Side-chain edits to a minibinder against tubulin-specific chaperone A

The binder covered a helical, strongly acidic surface of tubulin-specific chaperone A from Endocarpon pusillum. Glutamates and aspartates ran along this face, interrupted by a methionine and a tyrosine that offered nonpolar surface. All structures and outcomes here were computational predictions, not measurements, and experiments would be needed to confirm them.

Target sequence: MEDLQELYATAKDEFEMAAEETEKKTVYAPEDREAAREALKLLKDTYEKSLKLSSPQIAEEIRGRVSQRIRELDNANTALEESAMEG

Starting binder, 64 residues: SAEEVEGLSPETIRALMEEMYRYAEEVEENAGKSEAWQLAYRLYQRAKEDPRYVLKFLRVVRRL

A model of the two together, with the target as the first chain:
């Protein structure tokens, strides 16, 4: 569980930085969007592995605690990528 | 955020940069060890050239 919390914190920081750089159109924006995608993928992959390796009871706890936060970050990242294509 | 730094006094910015430099050896040593250390390293390199990244760096590295 703490591994997922740390991966989430990093993925959220990467997303926030990428969003700011993209909004300001800095030279860092493409690199930071790539880093945000990679951090989100690691978070999602680790989450899925945790579900598969855990008992049903533990998997339900993990899903209940983190699935919405991951979904919200994933949706936010998708929106950021789409905004970068339009602008 | 970068806007947060823009509102700070020169003395406050200098103190934050001094704190950042106290992490220099640790950041360089750990740069490849995790996603969080990779982020800290990128922010450290940027903050050396542009202090507007110093608060983001410190927020990240203080968690490590």
């Amino acid at each position: 569980m703490e591994d997922l919390q740390e991966l989430y914190a990093t993925a959220k920081d990467e997303f926030e930085m990428a969003a700011e750089e993209t909004e300001k159109k800095t030279v860092y924006a493409p690199e930071d969007r790539e880093a945000a995608r990679e951090a989100l993928k690691l978070l999602k992959d680790t989450y899925e592995k945790s579900l598969k390796l855990s008992s049903p009871q533990i998997a339900e706890e993990i899903r209940g605690r983190v699935s919405q936060r991951i979904r919200e970050l994933d949706n936010a990242n998708t929106a950021l990528e789409e905004s970068a294509m339009e602008g | 955020s970068a806007e947060e730094v823009e509102g700070l006094s020169p003395e406050t910015i200098r103190a934050l940069m001094e704190e950042m430099y106290r992490y220099a050896e640790e950041v360089e040593e750990n740069a490849g060890k995790s996603e969080a250390w990779q982020l800290a390293y990128r922010l450290y390199q940027r903050a050396k050239e542009d202090p507007r990244y110093v608060l983001k760096f410190l927020r990240v590295v203080r968690r490590l």

The starting binder engaged the target mainly through helices 3 and 4, with smaller contributions from helix 1. Each round applied edits to the incumbent, the best design up to that point, and compared the variant with it.

Round 1 combined E35W/K56V, and the variant ranked lower. On binder helix 3, Glu35 had rested against target Leu42, near the like charge of target Glu14. Tryptophan kept the packing and removed that repulsion. On helix 4, Lys56 had grazed target Asp13, Glu16 and Met17, whereas valine made no lasting contact. Either the bulky ring or the loss of a positive charge beside acidic residues could have been responsible, and neither edit was kept.

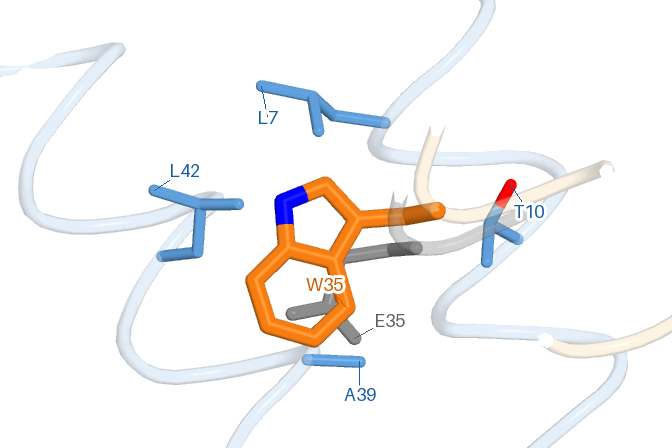
E35W is shown with the old side chain in gray, the new one in orange, and target Leu7, Thr10, Ala39 and Leu42 in blue. Dashes in these pictures mark polar contacts in a single prediction; the discussion ignores those that don't recur across predictions.

In round 2, V5A left the ranking about the same. Neither valine nor alanine at this helix 1 position held a contact with the target. A salt bridge from binder Arg46 to target Glu31 disappeared elsewhere, without evident cost. The starting design remained the incumbent.

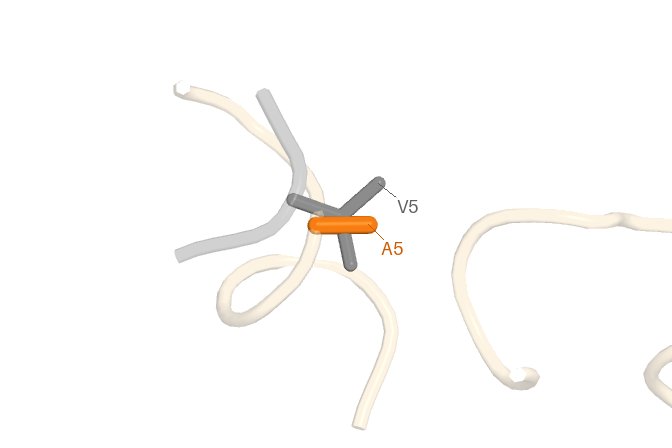
V5A is shown, with no target residue near enough to draw.

The edit in round 3, L43F, was disfavored by the calculation. Phenylalanine on helix 3 lay against target Met17 as leucine had, but binder Leu39, a turn away, lost its own contact with that methionine. Binder Lys56 gained packing with Met17 and a salt bridge to target Glu21, which did not compensate. The larger ring may have disturbed the fit around the methionine, and Leu43 was retained.

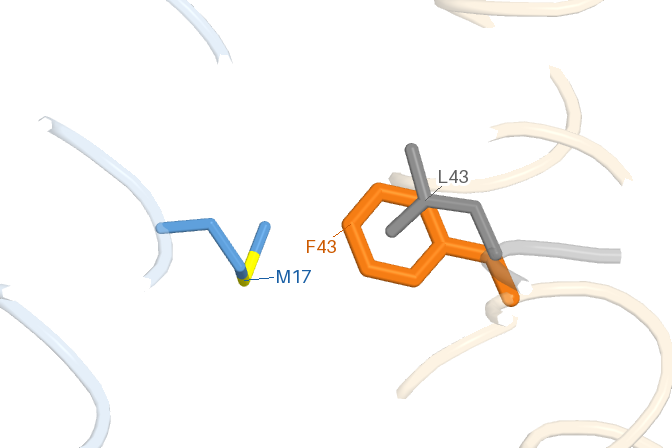
L43F is shown beside target Met17.

Round 4 introduced R42N, which made the design less likely to bind, by the model. Arg42 had reached from binder helix 3 to form salt bridges with target Glu14, Glu31 and Asp32. Asparagine made no persistent contact, presumably because it was too short to span the gap and had no charge to attract the carboxylates. The edit was discarded.

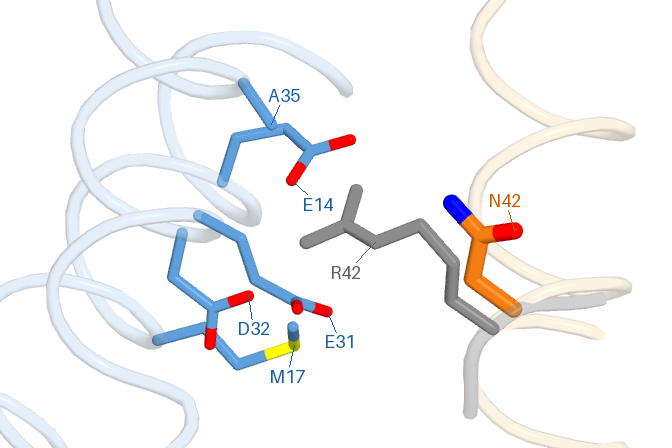
R42N is shown with target Glu14, Met17, Glu31, Asp32 and Ala35.

With E3H, round 5 finished about level with the incumbent. Glu3 on binder helix 1 had paired with target Lys24 while lying close to the like charge of target Glu20. Histidine only brushed Lys24. An attraction and a repulsion may have been removed together, leaving little net effect, and the incumbent stood.

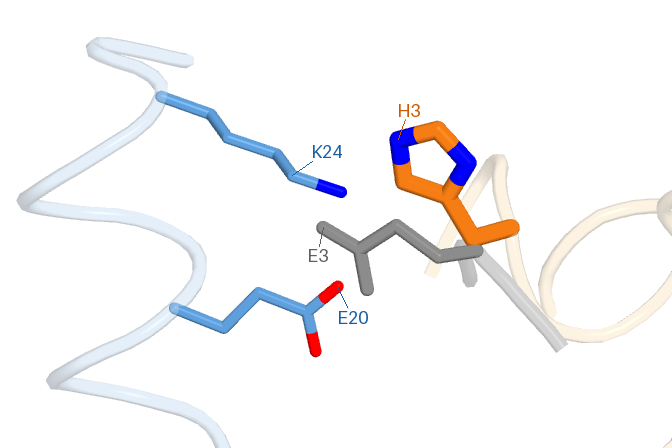
E3H is shown near target Glu20 and Lys24.

Round 6 tested E35A/R46L, and the variant ranked far lower. The model could no longer place the binder reliably, so no new contacts could be assigned. Both edits lay on helix 3, where Glu35 had touched target Leu42, and Arg46 had packed against target Tyr28 while bridging to Glu31 and Asp32. Loss of the arginine's charge pairing was a plausible cause, although this round could not separate the edits. Both were dropped.

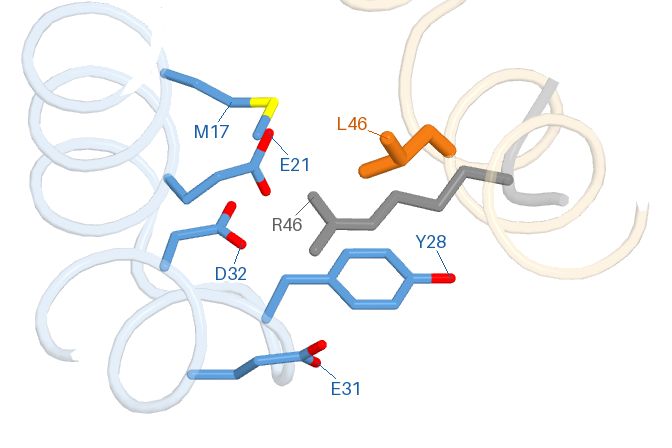
R46L is shown with the variant laid onto the earlier design's pose, among target Met17, Glu21, Tyr28, Glu31 and Asp32.

In round 7, R46M alone was far inferior by the score. Again no dependable binding arrangement emerged. Methionine offered a long, flexible chain that might have covered target Tyr28, but nothing to pair with target Glu31 and Asp32. This single substitution suggested that the site needed the charged tip of arginine as well as its length, and binder Arg46 stayed.

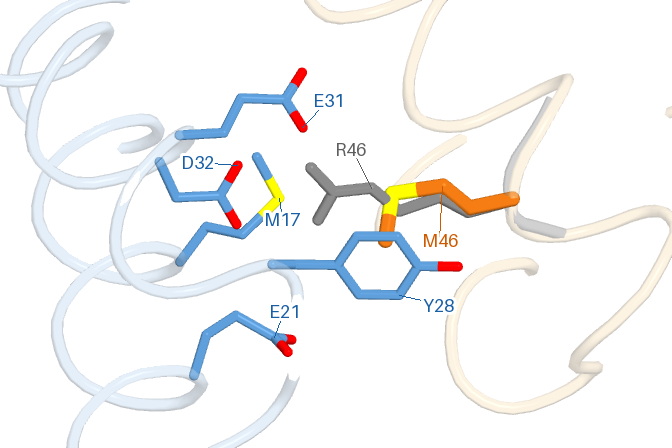
R46M is shown superimposed on the earlier design's pose, with target Met17, Glu21, Tyr28, Glu31 and Asp32.

Round 8 made the edit L39I and ranked lower than the incumbent. Leu39 on binder helix 3 had lain against target Glu14 and Met17, but isoleucine reached only Glu14. Binder Glu35 also shifted its packing from target Leu42 to Thr10. Because the two side chains were equal in size, the result pointed to shape, with branching nearer the backbone apparently leaving the methionine less well covered. Leucine was kept.

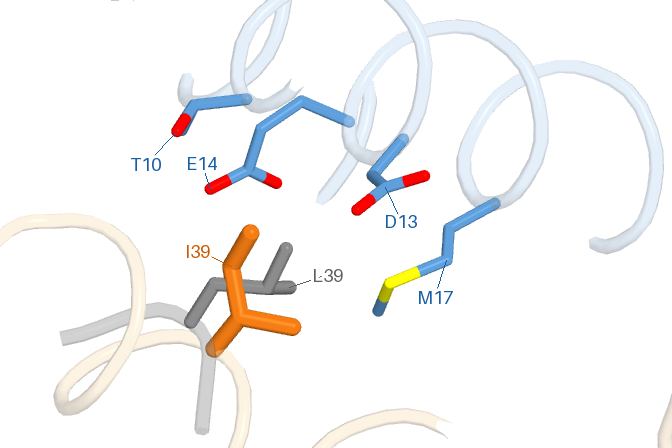
L39I is shown with target Thr10, Asp13, Glu14 and Met17.

In round 9, A2K/L39N was disfavored by the calculation. On helix 1, the backbone hydrogen bond from binder Ala2 to target Glu20 gave way to a glancing contact between the new lysine and target Lys24. Binder Asn39, like isoleucine before it, kept target Glu14 and lost Met17. Binder Arg42 also lost its salt bridges to target Glu14 and Glu31. Any of these losses could have contributed, and the pair was not carried forward.

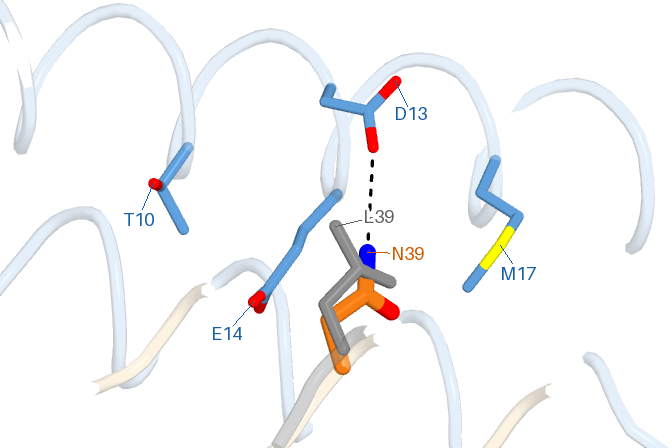
L39N is shown facing target Thr10, Asp13, Glu14 and Met17.

In round 10, E35P made the design more likely to bind, by the model. Proline only skimmed target Leu7, Thr10 and Leu42, so added packing was an unlikely explanation. It did remove the negative charge near target Glu14, and its rigid backbone may have suited this early part of helix 3. Tryptophan and alanine had also removed that charge, but each had come with a second edit that could have masked a benefit. The E35P variant became the incumbent.

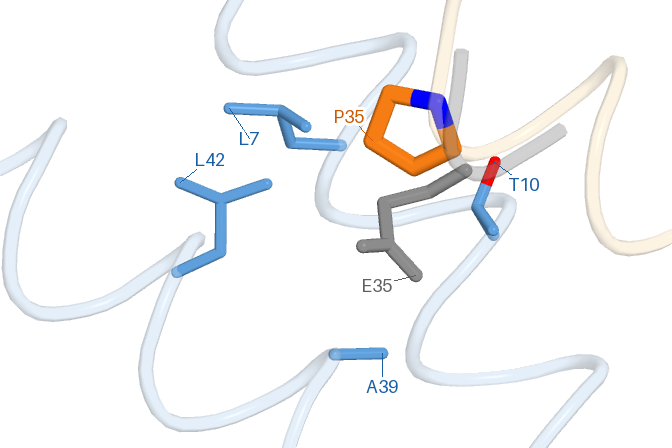
E35P is shown with target Leu7, Thr10, Ala39 and Leu42.

Round 11 added E3A/Y44L, with no clear change in rank. Alanine gave up the salt bridge from binder Glu3 to target Lys24, while position 44 on helix 3 had no sustained target contact as either tyrosine or leucine. Together with round 5, this suggested that the bridge to Lys24 was dispensable. Neither edit was adopted.

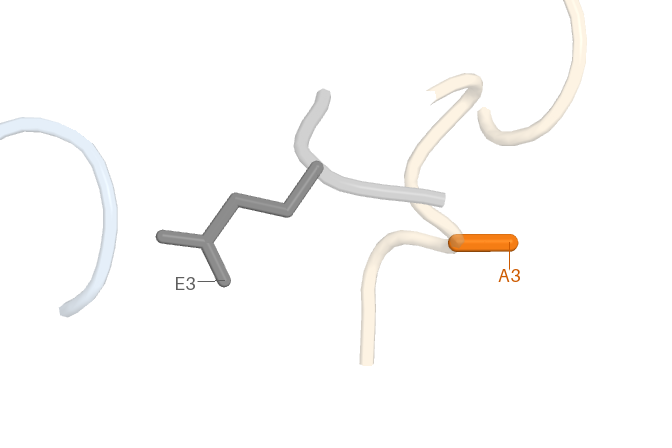
E3A is shown with the old binder laid onto the new pose and no target residue close enough to draw.

K56L, in round 12, was strongly disfavored by the calculation. Lys56 on binder helix 4 had made only light contact with target Asp13 and Glu16, yet with leucine the model found no reliable placement for the binder. Such faint contacts did not explain the size of the effect. Attraction between opposite charges, which can act without close contact, may have mattered here, consistent with the lower rank of the earlier variant carrying valine. The incumbent was unchanged.

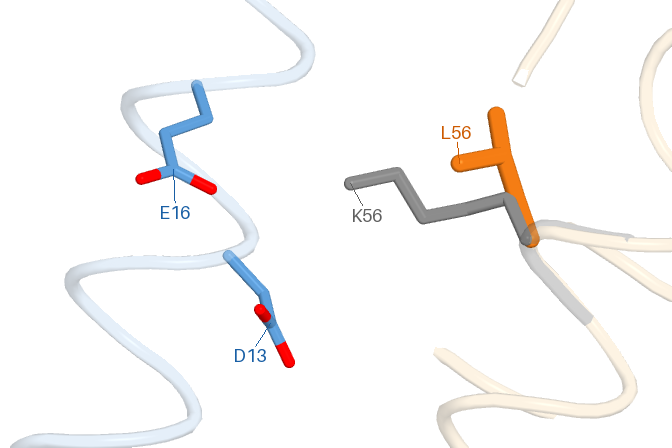
K56L is shown overlaid on the earlier design's pose, beside target Asp13 and Glu16.

Round 13 tried L64N, which was about equal to the incumbent by the score. This last residue of the binder lay in a loop and held no regular target contact in either form. Exchanging a nonpolar side chain for a polar one appeared to matter little there, and the edit was set aside.

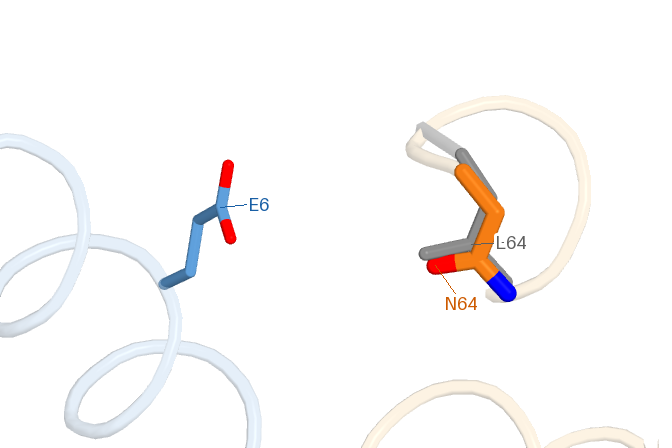
L64N is shown with target Glu6.

In round 14, L39H/R46Y left the design far less likely to bind, by the model. The position of the binder became too uncertain to assign contacts. In the incumbent, Leu39 had packed against target Glu14 and Met17, and Arg46 had lain on target Tyr28 while pairing with Asp32. Tyrosine could supply an aromatic ring but no positive charge. The outcome resembled those of the other Arg46 replacements, although histidine may have added to the loss, and both edits were rejected.

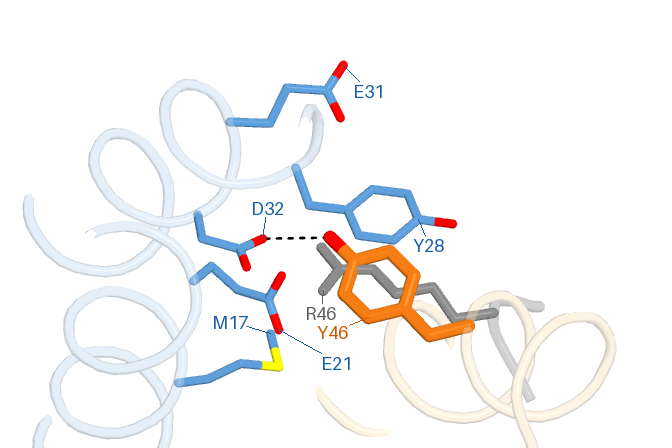
R46Y is shown with target Met17, Glu21, Tyr28, Glu31 and Asp32.

Round 15 introduced K56R, and the variant ranked higher. Where lysine had only grazed target Asp13 and Glu16, arginine formed salt bridges with both and packed against Met17. Nearby, binder Arg59 gained bridges to the same acidic residues and binder Arg63 settled against target Ala9, although binder Arg42 lost its bridge to target Glu31. Since the charge was unchanged, the gain probably reflected the longer reach of arginine and its broad guanidinium group, which can hydrogen bond to neighboring carboxylates at once. K56R joined E35P in the incumbent.

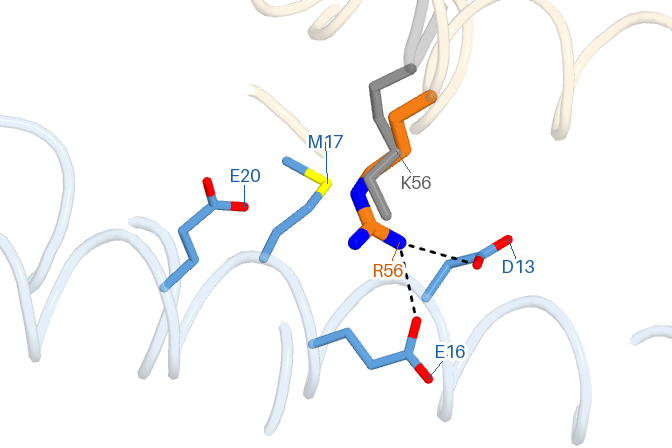
K56R is shown with target Asp13, Glu16, Met17 and Glu20.

E18R/D50S, in round 16, was superior by the score. Neither position 18 on helix 2 nor position 50 in a loop made a stable target contact before or after. However, binder Arg52 formed new salt bridges with target Glu20 and Glu21. Both edits made the binder more positive, which may have suited the acidic surface, and removing Asp50 might have freed nearby Arg52 to face the target. Their separate contributions were unresolved, and both were kept.

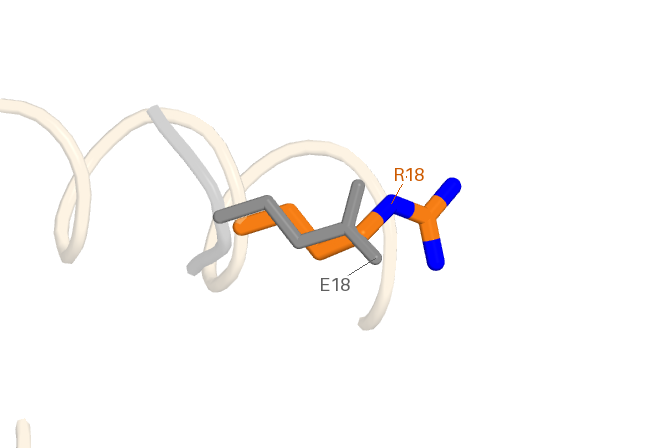
E18R is shown, with no target residue within drawing distance.

The best design overall carried E18R/E35P/D50S/K56R. It ranked far higher than the starting binder, and its interface was predicted with confidence.

Final binder: SAEEVEGLSPETIRALMREMYRYAEEVEENAGKSPAWQLAYRLYQRAKESPRYVLRFLRVVRRL

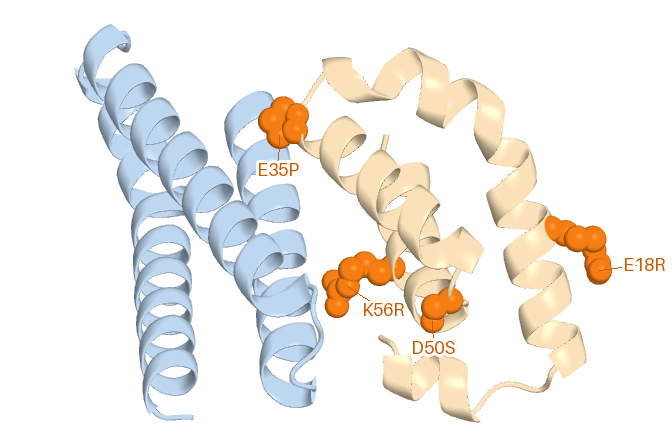
The whole final complex is shown with the target in pale blue, the binder in pale orange, and side chains that differ from the start as orange spheres.

Taken together, the predictions favored a binder that met the target's carboxylates with long, positive side chains. Arginine was preferred at binder position 46, against target Tyr28, Glu31 and Asp32, at position 42, against Glu14 and Asp32, and at position 56, against Asp13, Glu16 and Met17. Leucines at binder positions 39 and 43 gave the favored nonpolar fit around target Met17. The final interface also included binder Arg52 with target Glu20 and Glu21, binder Tyr53 with Glu21 and Tyr28, binder Arg63 with Ala9 and Asp13, and the backbone of binder Ala2 with Glu20, though none of these was tested by a single edit.

The calculation also favored proline over glutamate at binder position 35 and the joint replacement of acidic residues at 18 and 50, while it was largely indifferent to the edits tried at 3, 5, 44 and 64. The changes to avoid, by these predictions, were neutral side chains at 42, 46 or 56 and departures from the shape of leucine at 39 or 43.